One face of the target, built mostly from helices, is what the binder covers. Its middle is largely greasy, with leucine, isoleucine, valine and methionine side chains. Histidines, a glutamine and acidic residues break up that surface, and loops bring in more polar groups and an arginine at the edge. The target is a TrkA family potassium uptake protein from a Dehalococcoidia bacterium, possibly a single domain of it, and the binder is a nanobody. The structures and the changes in binding described here are a computer model's predictions; none of them was observed in an experiment.

Target sequence: MVLTDRPILGPKHILIVGSGELGATTAKALVDQGNTVHVLDRTPGAFDRLPSGAVEEQRIIPVVGDGTSHDDLVRAGIREVDVFMSTMRNDSDNILSAQVAKHEFNVDVVVCRVDDPDLQSMYEELGLITIGATSLLVEVAVQTATA
Starting nanobody sequence: QVQLVESGGGLVQPGGSLRLSCAASGSNFDVRLSGWYRQAPGKQRELVAHIFYSGQTFYADSVKGRFTISRDNAKNTVYLQMNSLKPEDTAVYYCNEIRGDDDDDDGEGDASYESWGQGTQVTVSS

Residues were numbered sequentially along each chain. In the starting model, the binder's CDR2 residue Phe52 lay over target residues Gln99, Val100, His103 and Glu104, with binder Phe58 against His103. From CDR1, binder Leu33 covered Leu96 and Gln99, while binder Arg32 touched Leu96 and hydrogen-bonded to Thr68. In CDR3, binder Ser112 hydrogen-bonded to target Asp93, Asp110 formed a salt bridge with target Arg42, and Glu114 reached target Tyr123. Each variant was compared with the parent sequence, the best design up to that point, and replaced it only if it was predicted to bind better.

The first variant carried F52D, in CDR2, and was predicted to bind far more weakly. Phe52 had been lying across Gln99, Val100, His103 and Glu104 of the target. The model found no placement of the variant it could trust, so no new contacts can be read. A likely reason is that aspartate gives up a large nonpolar surface and brings a negative charge near Glu104.

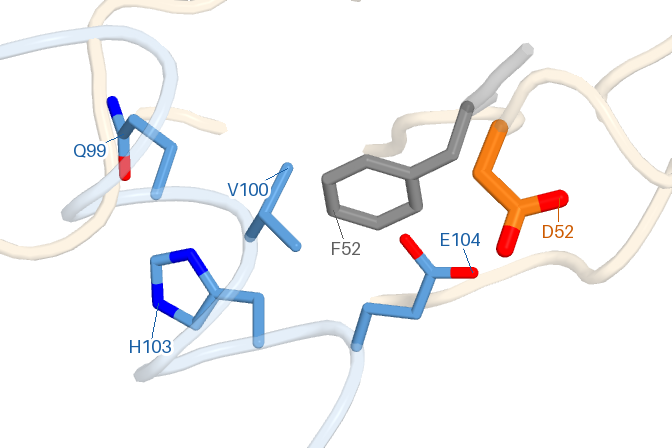
F52D, with the old side chain in gray, the new one in orange and target residues Gln99, Val100, His103 and Glu104 in blue, the variant being laid onto the earlier design's pose. Here and below, any dashes link polar atoms that lie close in one sampled model; the text follows the consensus of the predictions, so the two can differ.

F52L kept the same position nonpolar, and it too was disfavored by the calculation, though less severely than the aspartate. Leu52 held on to Val100 but lost contact with Gln99, His103 and Glu104. Nearby, binder Ser54 lost its hydrogen bond to Glu104. Leucine is smaller than phenylalanine and has no aromatic ring, which probably left this patch less well covered.

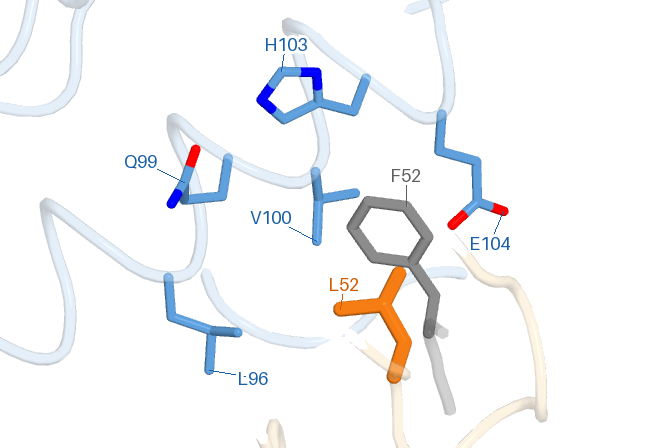
F52L, with target residues Leu96, Gln99, Val100, His103 and Glu104.

The next variant paired L33F in CDR1 with S112N in CDR3, and its predicted binding was greatly reduced. Leu33 had rested on Leu96 and Gln99, while Ser112 had hydrogen-bonded to Asp93 through both its backbone and its side chain. No reliable pose came back. Both new side chains are bulkier than the old ones, which may have been hard to fit, but the pair cannot be separated.

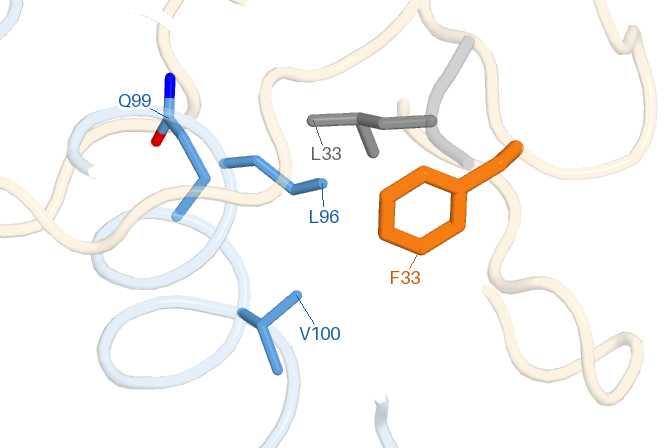
L33F laid onto the earlier design's pose, with target residues Leu96, Gln99 and Val100.

S112D+Y113I, two neighboring CDR3 swaps, was predicted to be strongly damaging. Ser112 was the residue bonded to Asp93, whereas Tyr113 only grazed Ser92. The model could not place this variant with confidence either. Putting an aspartate where the serine had faced target Asp93 would set two negative charges against each other, a plausible cause, although Y113I may have contributed.

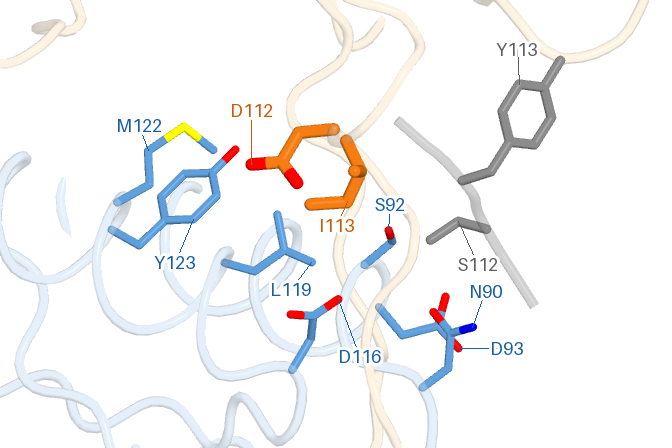
S112D and Y113I laid onto the earlier design's pose, with target residues Asn90, Ser92, Asp93, Asp116, Leu119, Met122 and Tyr123.

R32K+F52M+F58V+S112A changed all three CDRs at once, and the variant was predicted to bind much worse. The parent residues had supplied a hydrogen bond to Thr68, the broad aromatic cover over the helix, the contact with His103 and the bonds to Asp93. The new pose was not dependable. Alanine has no hydroxyl with which to replace the serine's side-chain bonds, and both phenylalanine rings were gone, but the share of each swap is unknown.

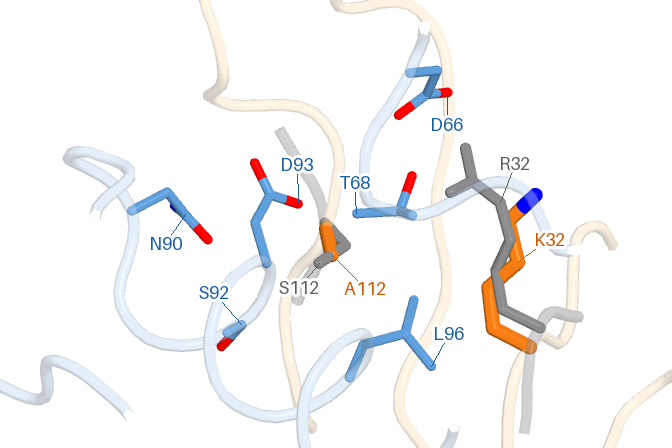
S112A and R32K, with target residues Asp66, Thr68, Asn90, Ser92, Asp93 and Leu96.

E114M, a single swap near the end of CDR3, was predicted to be advantageous, and it was carried forward into the parent sequence. Glu114 had touched Tyr123 and hydrogen-bonded to it. Met114 gave up that side-chain bond but lay against both Ile95 and Tyr123, and its backbone now hydrogen-bonded to Ser92. A nonpolar side chain probably suits this greasy spot better than a charged one.

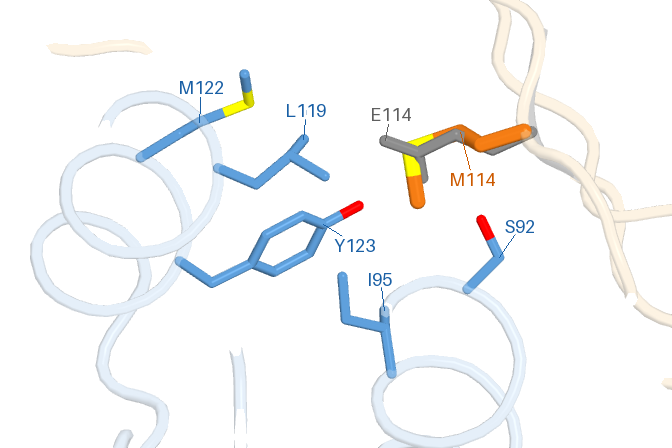
E114M, with target residues Ser92, Ile95, Leu119, Met122 and Tyr123.

With D104P+S112T, both in CDR3, predicted binding was improved again, and both swaps joined the parent. Residue 104 had no lasting contact with the target before or after. Thr112 kept its backbone and side-chain bonds to Asp93, added a side-chain hydrogen bond to Ser92, and touched Thr68. Binder Arg32 also gained a bond to the backbone of Thr68. Threonine keeps serine's hydroxyl and adds a methyl group, which may explain the wider contact, but the effect of D104P was not isolated.

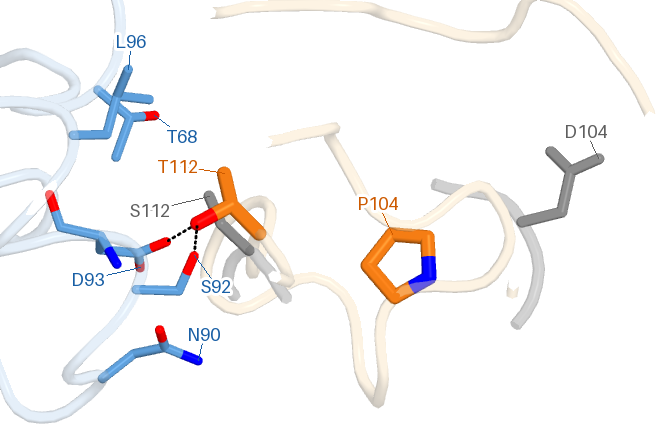
S112T and D104P, with target residues Thr68, Asn90, Ser92, Asp93 and Leu96.

L33F+S54Q+F58W+A111E was strongly disfavored by the calculation. Phe33 still covered Leu96 and Gln99, and Trp58 still met His103. Gln54, however, lost the serine's hydrogen bond to Glu104 and only brushed His70 and Asp71. Glu111 settled against Asn90, close to Asp93, where an added negative charge is probably unwelcome. Elsewhere, binder Phe52 lost His103, His50 lost Gln99, and Arg32 lost its bond to the backbone of Thr68. The four swaps cannot be ranked.

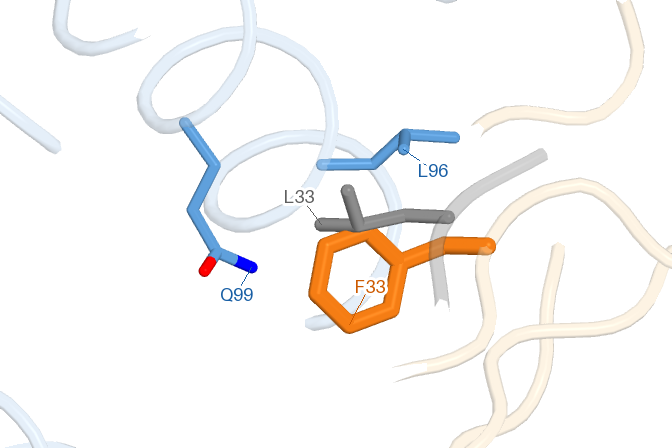
L33F, with target residues Leu96 and Gln99.

Y113N was tried alone, and the variant was predicted to bind worse. The contacts do not say why: residue 113 grazed Ser92 both before and after, and neighboring CDR3 residues even picked up contacts with Arg42, Asn90 and Thr68.

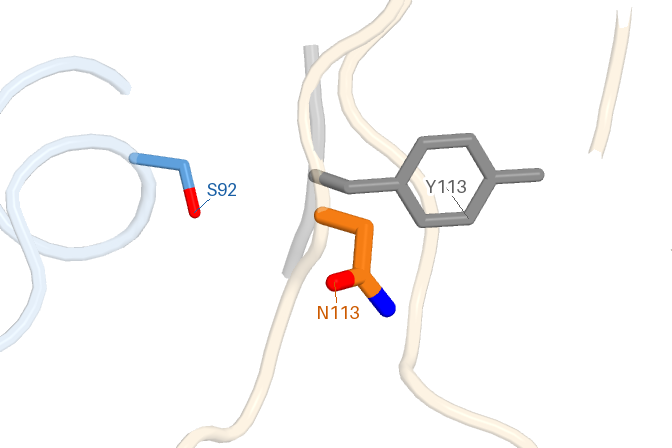
Y113N, with target residue Ser92.

D110H+M114Y was predicted to be severely damaging. Asp110 had by now only a loose contact with Arg42 and Asp93, while Met114 lay on Ile95 and Tyr123. The variant gave no trustworthy pose. Tyrosine is bulkier and more polar than methionine, and histidine removes a negative charge near Arg42; either could have hurt.

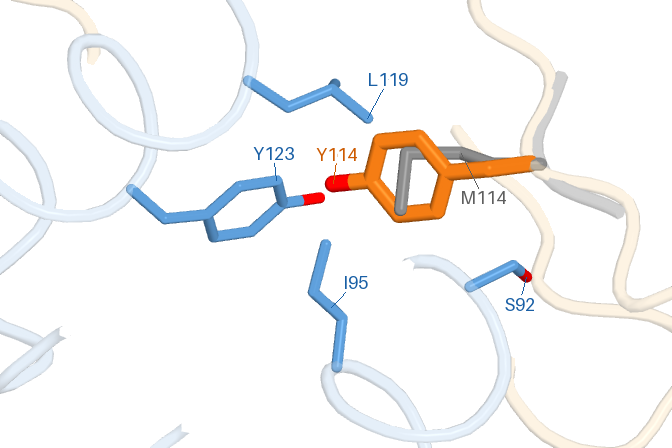
M114Y laid onto the earlier design's pose, with target residues Ser92, Ile95, Leu119 and Tyr123.

For S54N+G109Q, predicted binding was reduced. Asn54 lost the hydrogen bond to Glu104 and merely skimmed it and His70, while Gln109 gained a contact with Arg42. Binder Phe52 also came away from His103 and Glu104, and Arg32 lost its bond to the backbone of Thr68. New touches by binder Leu47 on Leu126 and Tyr53 on His70 evidently did not make up for this in the model.

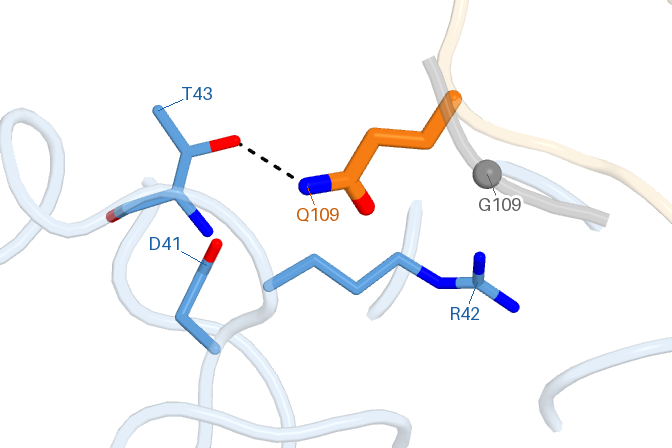
G109Q, with target residues Asp41, Arg42 and Thr43.

G107Y, in the middle of CDR3, was predicted to be tolerated, with binding essentially unchanged, and the parent sequence stayed as it was. Neither the glycine nor the tyrosine held a lasting contact with the target, which fits the neutral result. The backbone of Thr112 gained a hydrogen bond to Asn90, with no visible benefit.

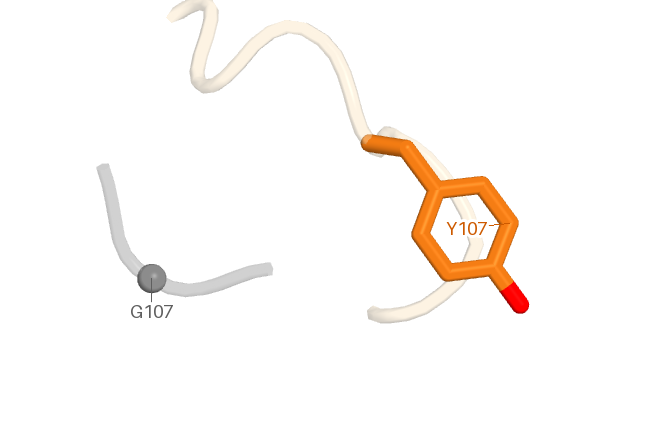
G107Y, with the old binder laid onto the new pose and no target residue close enough to be drawn.

R32L+F58L+E108I+D110L was predicted to bind more weakly. Leu32 kept Leu96 but gave up both hydrogen bonds to Thr68. Leu58 still reached His103, without an aromatic ring, and residue 108 touched nothing before or after. Leu110 bonded to Arg42 through its backbone, but the aspartate's negative charge beside that arginine was gone. Any of these losses might matter.

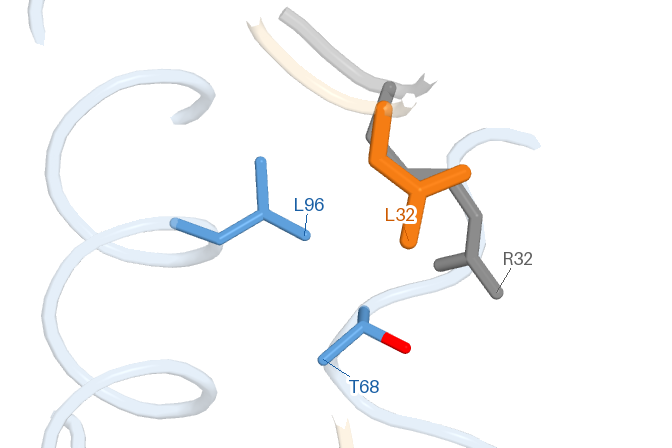
R32L, with target residues Thr68 and Leu96.

L33V+F52W+G109Y+Y113H, spread over all three CDRs, was predicted to bind far worse. Leu33 and Phe52 had together covered Leu96, Gln99, Val100, His103 and Glu104; the other two residues had only light contacts. No pose could be relied on. Valine is smaller than leucine and tryptophan larger than phenylalanine, so the fit over the helix may have suffered.

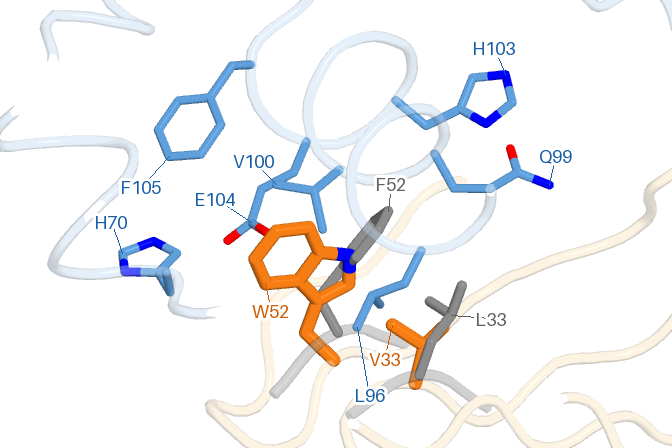
F52W and L33V laid onto the earlier design's pose, with target residues His70, Leu96, Gln99, Val100, His103, Glu104 and Phe105.

R32L+Y53S+Q56N+F58Y was favored by the calculation, and all four swaps entered the parent sequence. Leu32 again kept Leu96 while losing the bonds to Thr68. Ser53 grazed His70, and Ser54 now touched that histidine as well. Asn56 still lay against Glu104 and hydrogen-bonded to its side chain rather than its backbone, and Tyr58 stayed on His103. Leucine probably suits nonpolar Leu96, and tyrosine keeps an aromatic ring at 58, but the gain belongs to the set.

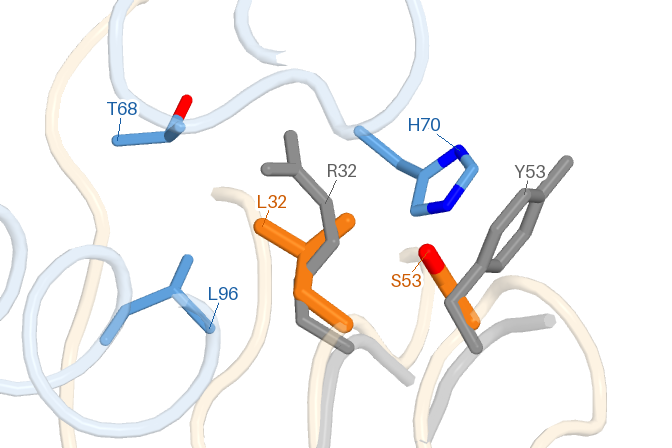
R32L and Y53S, with target residues Thr68, His70 and Leu96.

N96M+I98K+D110L+T112E, all within CDR3, was predicted to be highly damaging. Ile98 had rested on Leu96, and Thr112 had held Asp93 and Ser92. The model offered no believable pose. Lysine puts a charge against a leucine, and glutamate brings a negative charge towards Asp93, so both are likely contributors.

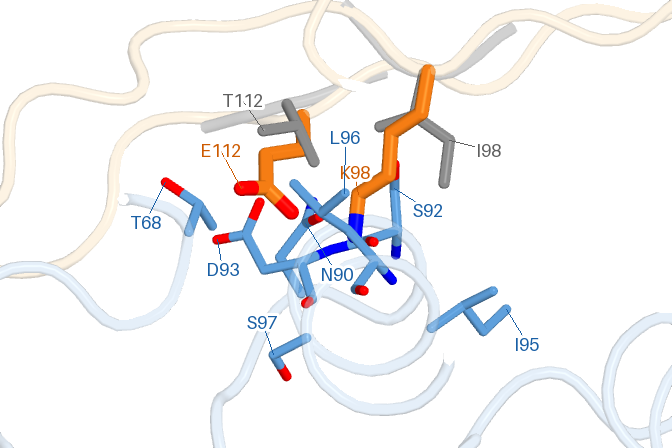
T112E and I98K laid onto the earlier design's pose, with target residues Thr68, Asn90, Ser92, Asp93, Ile95, Leu96 and Ser97.

With H50D+N56Y+A111Q+T112K, predicted binding was sharply reduced. Lys112 did form a salt bridge with Asp93, but it also sat close to the like charge of Arg42 and lost the threonine's hydrogen bonds. Asp50 only skimmed Gln99 and His103, where His50 had lain firmly on Gln99. Tyr56 exchanged its bond to Glu104 for one to the backbone of His103, and Phe52 came away from Glu104. One attractive charge pair was apparently not enough to offset the rest.

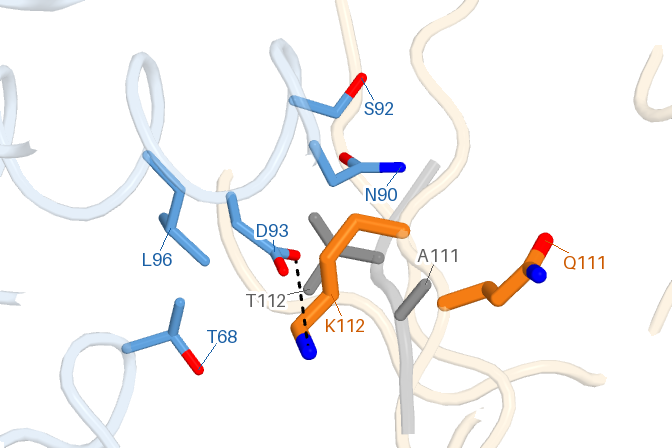
T112K and A111Q, with target residues Thr68, Asn90, Ser92, Asp93 and Leu96.

The overall best was therefore the R32L+Y53S+Q56N+F58Y variant, which also carried E114M, D104P and S112T. It was predicted to bind far more tightly than the starting design, with a confidently modelled interface.

Final nanobody sequence: QVQLVESGGGLVQPGGSLRLSCAASGSNFDVLLSGWYRQAPGKQRELVAHIFSSGNTYYADSVKGRFTISRDNAKNTVYLQMNSLKPEDTAVYYCNEIRGDDDPDDGEGDATYMSWGQGTQVTVSS

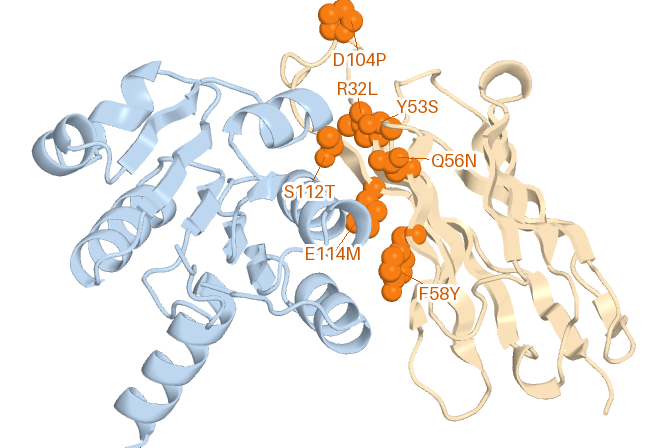
The whole final complex, target in pale blue and binder in pale orange, with the side chains that differ from the start shown as orange spheres.

Taken together, the predictions favor a binder that lays a nonpolar, partly aromatic surface over the target's helices and anchors it with a few well-placed hydrogen bonds. Binder position 52 carried much of that cover and favored phenylalanine: aspartate and leucine each lowered predicted binding on their own, and methionine and tryptophan appeared only in losing combinations. Leucine at 33 and isoleucine at 98 suited Leu96, though their replacements were never tested alone. Position 58 seemed to want an aromatic side chain against His103, with tyrosine in the best design, but tryptophan came in a losing set, so a ring alone may not suffice.

Position 114 gave the clearest gain, from a charged side chain to methionine beside Ile95 and Tyr123. At 112, the predictions favored a small side chain with a hydroxyl, best as threonine, to bond with Asp93 and Ser92; acidic, lysine, alanine and asparagine replacements all came in losing variants. Serine at 54 and asparagine at 56 served Glu104, and longer or bulkier side chains there accompanied losses. Leucine at 32 appeared in both a losing and a winning set, so it is best seen as acceptable in the right company. Keeping aspartate at 110, near Arg42, looks prudent but unproven. What to avoid, above all, is negative charge facing Asp93 or Glu104, and trading the aromatic cover at 52 for something smaller or charged.